# Refining a nanobody against a SUKH-3 domain protein

The nanobody in this tutorial covers a patch of strands, loops and a short stretch of helix on a SUKH-3 domain containing protein from Actinomycetes. The strands offer aromatic and aliphatic side chains, while several nearby loops carry acidic ones. Every structure and binding effect described here comes from a structure prediction model, so treat each as a plausible estimate rather than a measurement.

Target sequence: MASRFGRLPDGWTLARVAQVAMAEDAALMPLHTPVLLDGTPVQPSLIIQVGGLCVVREDGYLVGGMDDSGVISCWASYGDDLADVLRGL

Starting nanobody: EVQLVESGGGLVQAGGSLRLFCAASGFTVSDYNIAWLRQAPGKRREWVADIKPDGRINYADSVKDRFTISRDNAKNTVSLQMNSLKPEDTAIYFCARADPPYGLGGLPPGGPYAYWGQGTQVTVSS

The predicted pose of the binder on its target:
Amino acid sequence: MASRFGRLPDGWTLARVAQVAMAEDAALMPLHTPVLLDGTPVQPSLIIQVGGLCVVREDGYLVGGMDDSGVISCWASYGDDLADVLRGL
Amino acid sequence: EVQLVESGGGLVQAGGSLRLFCAASGFTVSDYNIAWLRQAPGKRREWVADIKPDGRINYADSVKDRFTISRDNAKNTVSLQMNSLKPEDTAIYFCARADPPYGLGGLPPGGPYAYWGQGTQVTVSS
Repeated sequence: MASRFGRLPDGWTLARVAQVAMAEDAALMPLHTPVLLDGTPVQPSLIIQVGGLCVVREDGYLVGGMDDSGVISCWASYGDDLADVLRGL
Repeated sequence: EVQLVESGGGLVQAGGSLRLFCAASGFTVSDYNIAWLRQAPGKRREWVADIKPDGRINYADSVKDRFTISRDNAKNTVSLQMNSLKPEDTAIYFCARADPPYGLGGLPPGGPYAYWGQGTQVTVSS
């Protein structure tokens, strides 16, 4: 079992993610990628790279960015609905 | 020196209105993504609304149709008109500048919001 990546919600594809975010593409990031919220580690169930940003599911969806060392620093929760989060990017 | 100062918070009954202001110095507000975020005690910081340099505006679904963000370039301020307030809107409200570049590559370790105001308290009683 290769559960190194999270799963998109039912009915979603990476192509749909990119489309809703108005980005060129989207990719899943490995779940072991370090993710911080205000300097505190979080344990994501899904990490999407899209539009130069990262969308991270832990309870709801957080939004952050990846630095040069590969750490994702999130600054806020954007809610529980992926489409609404992507439209807010 | 880059600074953001929030004002306009207060105590209001449910159904009431408040207008928050974010006064910026050291930069031009129309050059950056300026966001309103809020944090209630014991909860994670929540994005509320933003206005991008090109004028595009987005709102969190929980405040859509009740809150209006606007920008006054002459005063170098961003404001948040909050109508039909609910007790769940109770929080400290912050304005923040997304930094640099807006929405793309090379984000600093603290994310794009390296510059925050001190926050203004909004309390909505039932």

At the outset, the binder's framework residues Arg44 and Arg45 form salt bridges with target Glu58 and Asp38, respectively. The backbones of binder Arg45 and Trp47 pair with target Ser77. In CDR3, the binder's third variable loop, Pro112 and Tyr113 rest against target Trp75, and Leu107 against target Gly65.

Each mutant is built from and compared with the parent sequence, meaning the best design so far.

## 1. P100F

The CDR3 substitution P100F ranks about level with the parent sequence and is not kept. Neither proline nor phenylalanine makes a consistent target contact here, so the added ring apparently finds no partner in this pose. Elsewhere, binder Asn58 gains a hydrogen bond to the backbone of target Arg87.

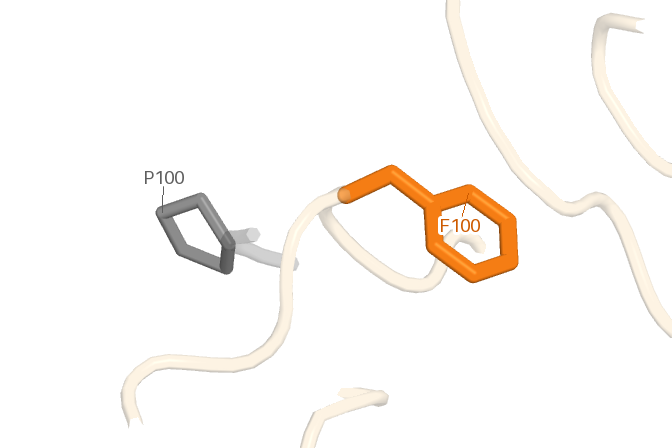
P100F, with the old side chain gray and the new one orange; target residues, blue in close-ups, are too distant to appear. Each close-up shows one of several predicted models, with close polar atoms joined by dashes; the text follows the consensus of the predictions, so the two can differ.

## 2. Y113V

Y113V, also in CDR3, scores above the parent sequence and is carried forward. Tyrosine lay against target Trp75, whereas valine has no stable contact. The pose shifts: binder Trp116 now meets Trp75, binder Asn58 bonds to the backbone of target Arg87, and binder Leu107 leaves target Gly65. The smaller side chain probably helps indirectly, by letting the nanobody settle differently.

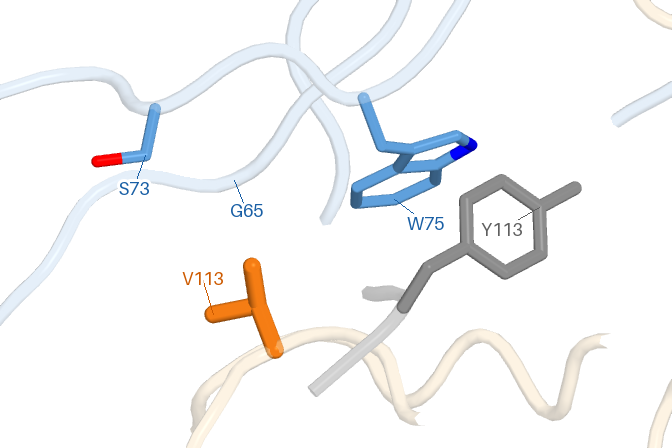
Y113V beside target Gly65, Ser73 and Trp75.

## 3. A98L and P112F

Together, A98L and P112F are predicted to improve binding, and both join the parent sequence. In the shifted pose, neither Ala98 nor Pro112 reliably reaches the target. Leu98 now lies against target Trp75, and Phe112 against both Trp75 and Gly65, although binder Asn58 loses its hydrogen bond. Larger nonpolar side chains plausibly bury the tryptophan ring better, but their separate contributions are unknown.

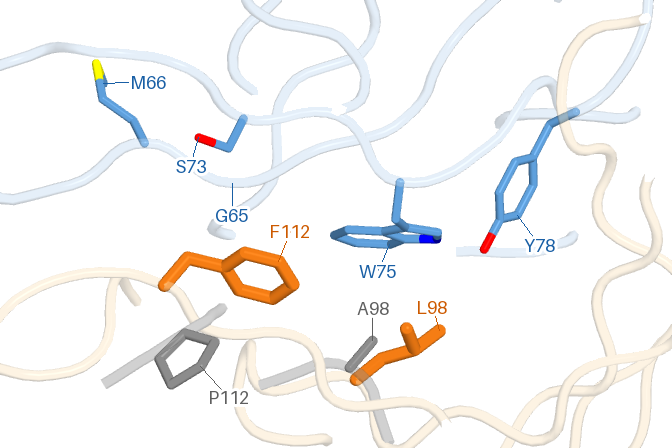
A98L and P112F with target Gly65, Met66, Ser73, Trp75 and Tyr78.

## 4. P108R

P108R leaves the ranking essentially unchanged and is set aside. This CDR3 proline only grazes target Asp68, and arginine forms no lasting contact despite its complementary charge. Binder Leu107 also loses the contact it has with target Met66 in the parent sequence. A nearby acid does not guarantee a salt bridge.

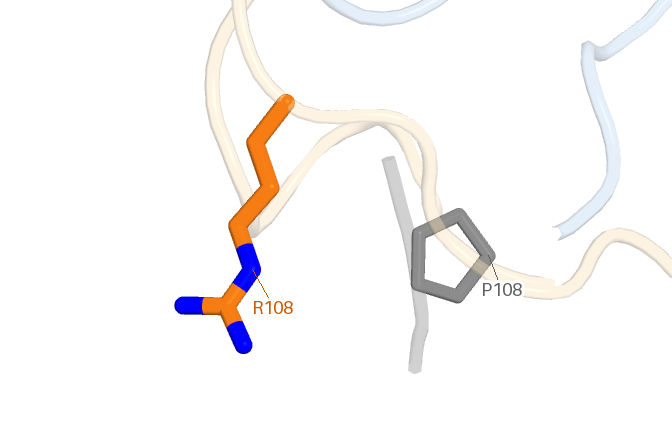
P108R, with no target residue near enough to draw.

## 5. D50Y

In CDR2, D50Y ranks worse and is dropped. Aspartate only brushes target Gly88, while tyrosine rests on it and hydrogen-bonds to the backbone of target Arg87. Binder Leu107 loses target Met66, but that also happens in mutant 4 without a penalty. The contacts therefore do not explain the decline.

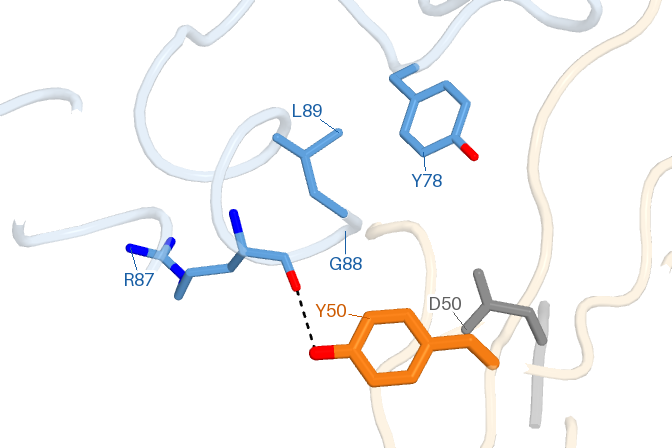
D50Y near target Tyr78, Arg87, Gly88 and Leu89.

## 6. L104S

The L104S mutant scores on a par with the parent sequence, which stays in place. Leu104 in CDR3 has no consistent partner, and serine merely skims target Gly51 and Gly52. A large hydrophobic side chain seems unnecessary here.

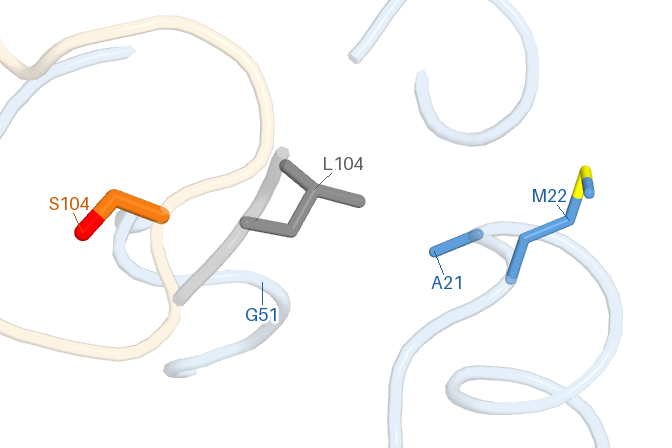
L104S with target Ala21, Met22 and Gly51.

## 7. G106N and G111Y

Combining G106N and G111Y in CDR3 scores far below the parent sequence. Position 106 stays out of contact. Gly111 lightly touches target Met66, Asp67 and Asp68, whereas tyrosine grazes only Asp68, and the backbone of binder Gly110 loses its hydrogen bond to that aspartate. Glycine allows turns and close approaches that other residues resist, so either substitution might distort the loop. Both glycines stay.

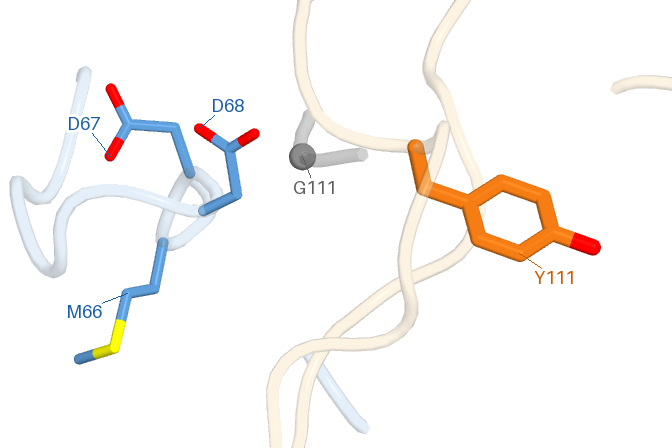
G111Y alongside target Met66, Asp67 and Asp68.

## 8. K52F

K52F, in CDR2, is predicted to impair binding and is not adopted. Lysine sits at the fringe of target Gly88 and Leu89. Phenylalanine makes firmer contact with Leu89, while binder Leu107 slips off target Met66. As with D50Y, an aromatic residue adds local contact yet lowers the ranking, for no evident reason.

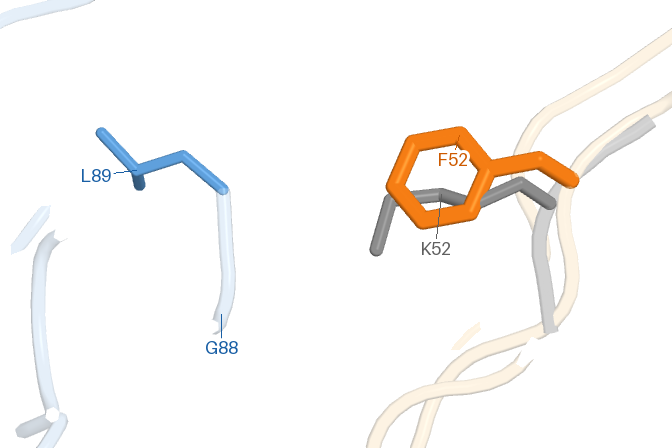
K52F next to target Gly88 and Leu89.

## 9. L107I

L107I makes no appreciable difference to the ranking, so leucine remains. Leu107 lies against target Gly52 and Met66, and isoleucine, which branches closer to the backbone, holds neither contact. These contacts appear to contribute little.

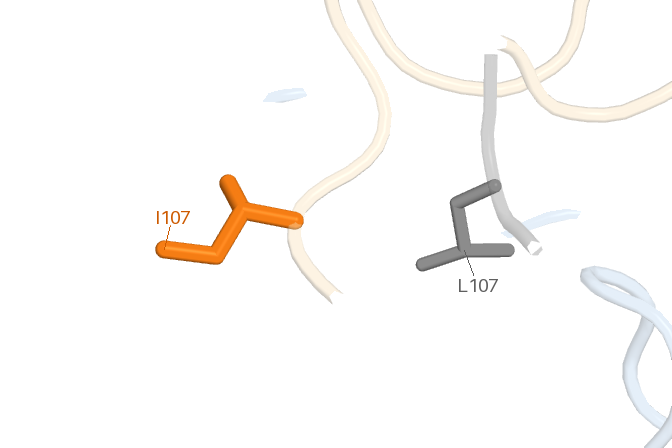
L107I, with no target residue within drawing distance.

## 10. R56W and L107S

The pair R56W and L107S ranks alongside the parent sequence and is not retained. Position 56 in CDR2 has no stable contact as either arginine or tryptophan. Ser107 trades leucine's contacts with target Gly52 and Met66 for a faint touch on Asp68, again suggesting that the leucine is dispensable.

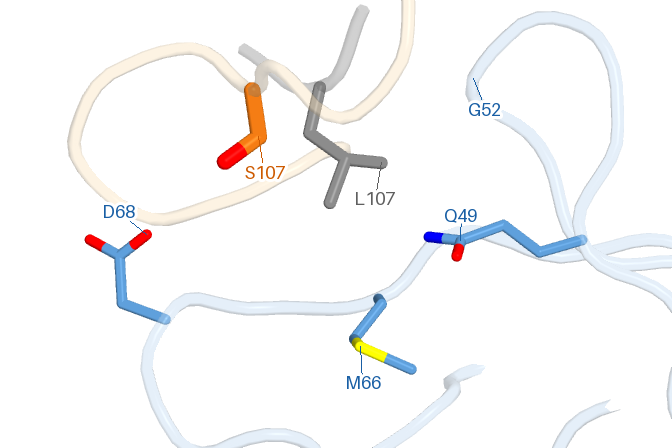
L107S among target Gln49, Gly52, Met66 and Asp68.

## 11. N58S and G106H

With N58S and G106H, predicted binding holds steady, and the parent sequence stands. Asn58 rests on target Gly88, whereas serine hydrogen-bonds to the backbone of Arg87. His106, like glycine, finds no partner. Binder Gly110 loses its bond to target Asp68, so that loss alone is unlikely to explain mutant 7. Tolerance of histidine at 106 also points suspicion toward G111Y, without proving it responsible.

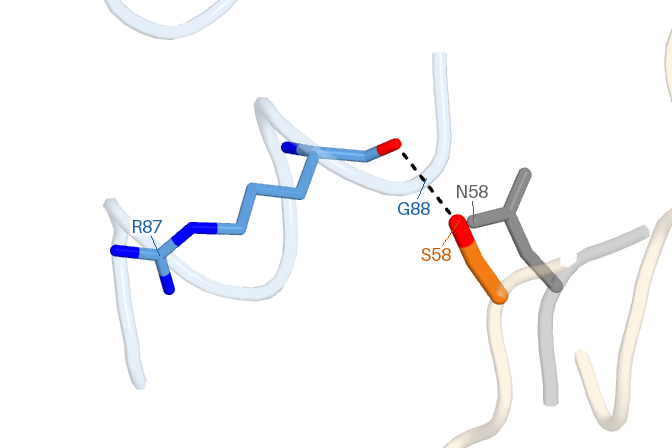
N58S beside target Arg87 and Gly88.

## 12. L98E and L104E

The mutant carrying L98E and L104E ranks far worse and is discarded. Glu98 keeps leucine's contact with target Trp75 and adds a hydrogen bond to Tyr78, while position 104 remains unengaged. Binder Asn58 gains a bond to the backbone of target Arg87, and binder Gly110 loses its bond to target Asp68. Burying a carboxylate beside tryptophan may cost more than a hydrogen bond repays, though either glutamate could also be repelled by this acidic target.

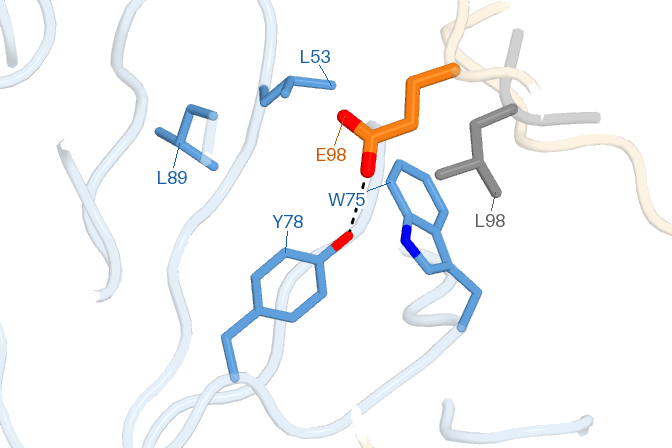
L98E with target Leu53, Trp75, Tyr78 and Leu89.

## 13. K52R and F112L

K52R with F112L scores below the parent sequence, and neither is kept. Where lysine made only glancing contact, Arg52 leans on target Leu89 and hydrogen-bonds to its backbone. Leu112, however, loses the phenylalanine's hold on target Gly65 and Trp75. Removing that flat ring is a plausible cause, but a cost from K52R cannot be excluded.

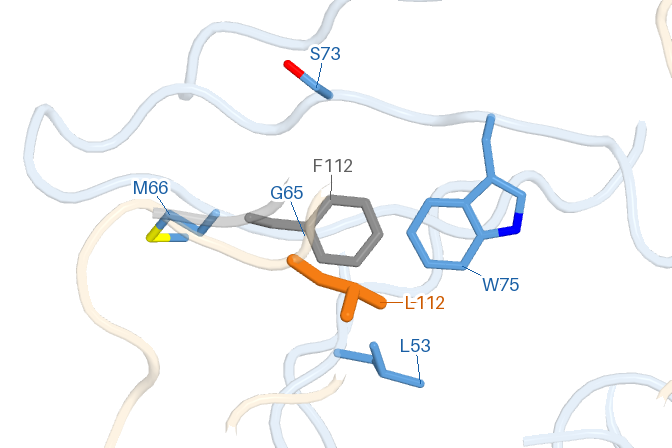
F112L with target Leu53, Gly65, Met66, Ser73 and Trp75.

## 14. R56A and P109N

R56A plus P109N is predicted to impair binding, so the parent sequence is unchanged. Position 56 has no reliable contact before or after, and Asn109 gives up proline's light touch on target Asp68. Binder Leu107 and Gly110 also disengage from target Met66 and Asp68, respectively. Proline's rigidity may help shape CDR3, although this pair does not isolate it.

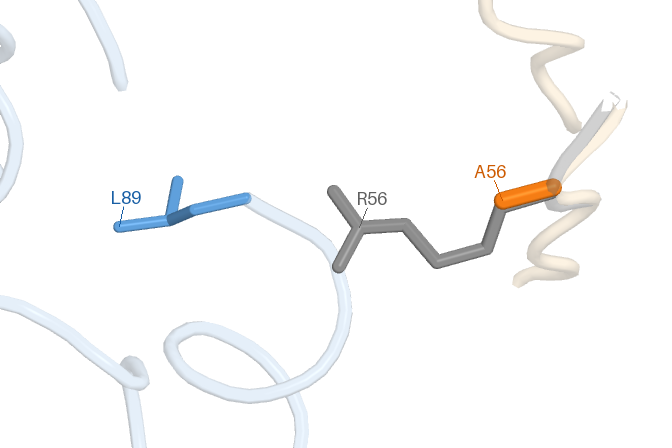
R56A near target Leu89.

## 15. G110D

G110D scores about the same as the parent sequence and is left behind. Glycine's backbone hydrogen bond to target Asp68 gives way to a marginal contact, and binder Leu107 loses target Met66. Placing one acid near another brings no clear penalty, perhaps because they hardly meet.

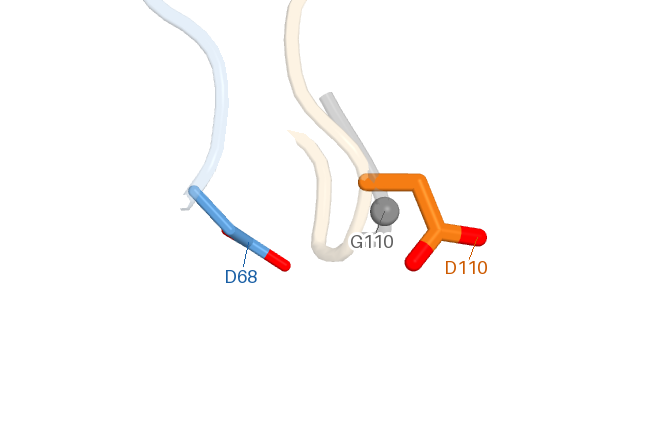
G110D beside target Asp68.

## 16. P100F and G110R

P100F combined with G110R ranks better and becomes the parent sequence. Pro100 only skirted target Leu53, but Phe100 sits against both Leu53 and Trp75. In place of glycine's backbone bond, Arg110 lies along target Met66 and Asp68 and hydrogen-bonds to the Asp68 backbone. Binder Pro108 gains contacts with target Met29, Gln49 and Met66 as binder Leu107 leaves Met66.

P100F was neutral in mutant 1, so its new contacts may depend on the intervening substitutions or on Arg110. Arginine's charge should suit this acidic loop, though no salt bridge appears. The gain belongs to the pair.

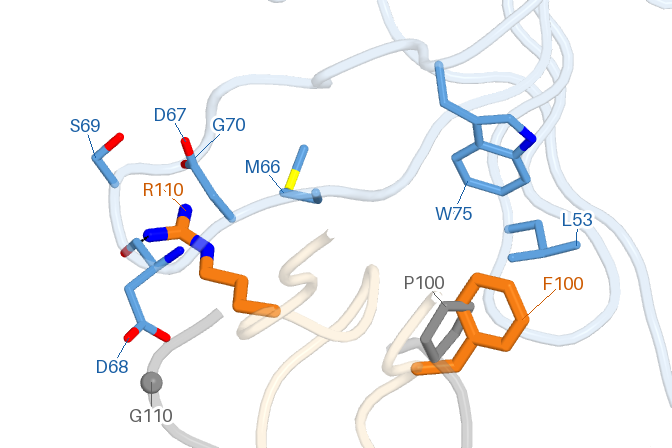
P100F and G110R with target Leu53, Met66, Asp67, Asp68 and Trp75.

## 17. R110P

R110P scores below the new parent sequence, so arginine stays. Proline loses the contacts with target Met66 and Asp68 and just reaches Asp67. Binder Pro108 leaves target Met29 and Gln49, and binder Trp47 leaves target Gly88, whose backbone gains a bond from binder Lys52. Arginine's reach probably matters in this setting, although proline may also strain the loop.

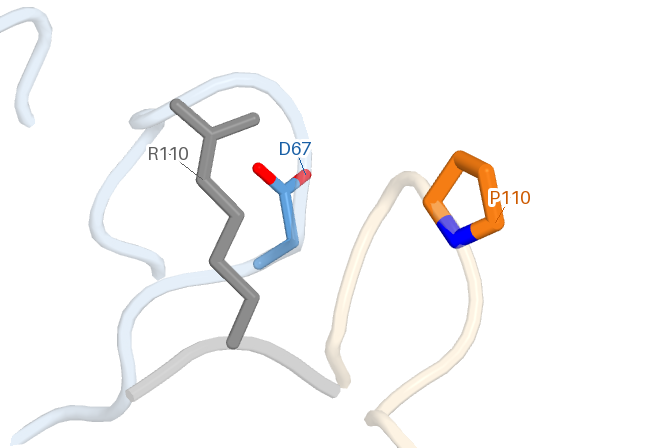
R110P next to target Asp67.

## 18. N58H and F100V

N58H and F100V together rank roughly even with the parent sequence and are not carried forward. His58 keeps asparagine's contact with target Gly88, and also touches Arg87 and bonds to its backbone. Val100 retains target Leu53 but exchanges Trp75 for Gly52. Binder Lys52 gains a bond to the Gly88 backbone, while binder Phe112 loses target Ser73. Either both substitutions are tolerated or their effects cancel.

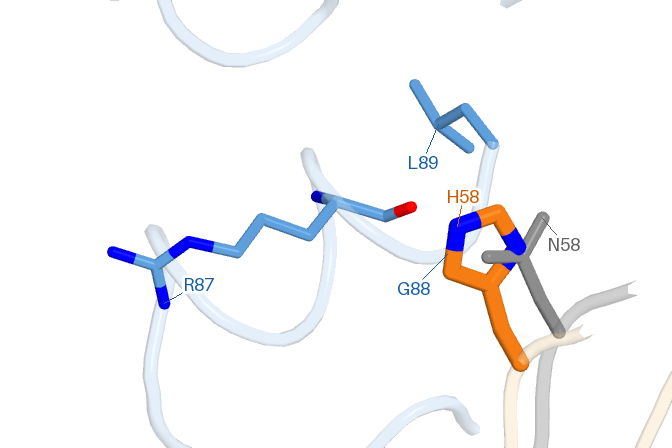
N58H with target Arg87, Gly88 and Leu89.

## 19. G111L and F112R

G111L with F112R is predicted to impair binding severely, and both are rejected. In the parent sequence, Gly111 and Phe112 pair their backbones with target Met66. Gly111 also bonds to target Asp68, and Phe112 covers target Gly65, Met66, Ser73 and Trp75. Afterward, Leu111 rests on target Asp67 and Arg112 scarcely reaches Met66.

The pose shifts, moving binder Leu37 from target Trp75 to Ala76 and pulling binder Pro108 off target Met29 and Gln49. New contacts from binder Leu104 to target Glu24 and binder Ala114 to Trp75 apparently cannot replace the lost backbone pairing and aromatic fit.

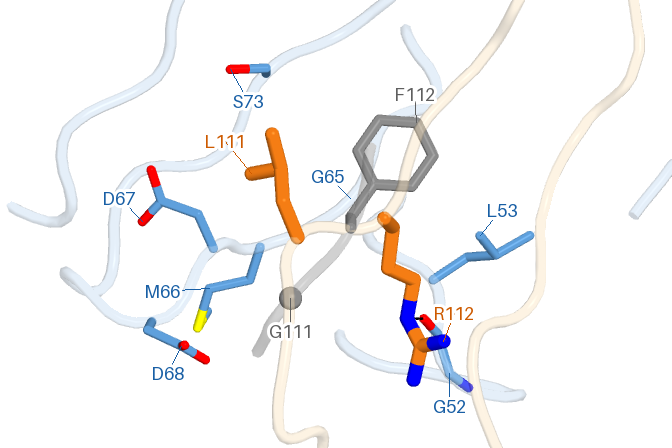
G111L and F112R with target Gly65, Met66, Asp67, Asp68 and Ser73.

## What the target wants from a binder

The best design is mutant 16, which carries A98L, P100F, G110R, P112F and Y113V. It ranks far better than the starting nanobody, and its interface is predicted with confidence.

Final sequence: EVQLVESGGGLVQAGGSLRLFCAASGFTVSDYNIAWLRQAPGKRREWVADIKPDGRINYADSVKDRFTISRDNAKNTVSLQMNSLKPEDTAIYFCARLDFPYGLGGLPPRGFVAYWGQGTQVTVSS

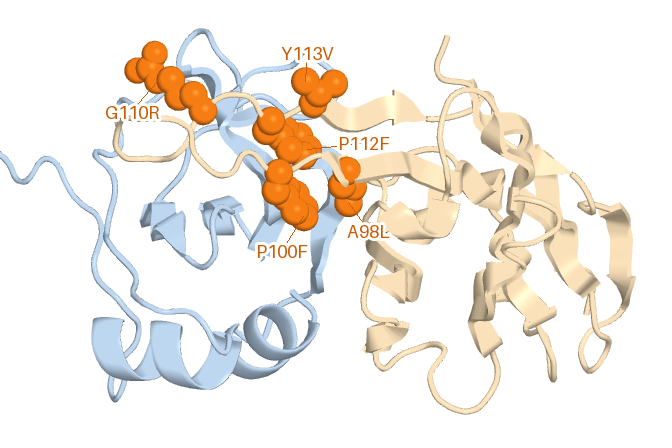
The final complex, with the target pale blue, the binder pale orange and the side chains that differ from the start as orange spheres.

The predictions favor a nonpolar cluster around target Trp75, formed by binder Leu37, Leu98, Phe100, Phe112 and Trp116, with valine preferred over tyrosine at 113. Along target Met66 and Asp68, they favor a long, basic side chain at binder position 110, glycine at 111 and an aromatic ring at 112, with the latter two backbones paired to Met66. The framework anchors persist: binder Arg44 and Arg45 supply positive charge to target Glu58 and Asp38, while binder Trp47 pairs with target Ser77 and covers Tyr78 and Gly88.

Binder positions 104 and 107 tolerate serine in the backgrounds tested. The predictions disfavor Tyr50, Phe52 and Pro110 in the binder and, on evidence from paired substitutions only, glutamates at 98 and 104, bulk at 111, and loss of Pro109 or Phe112. Extra contacts from CDR2 to target Arg87 through Leu89 bring no net gain in these mutants. What the predictions reward is a CDR3 that encloses the target's Trp75 and lies close along its Met66 strand.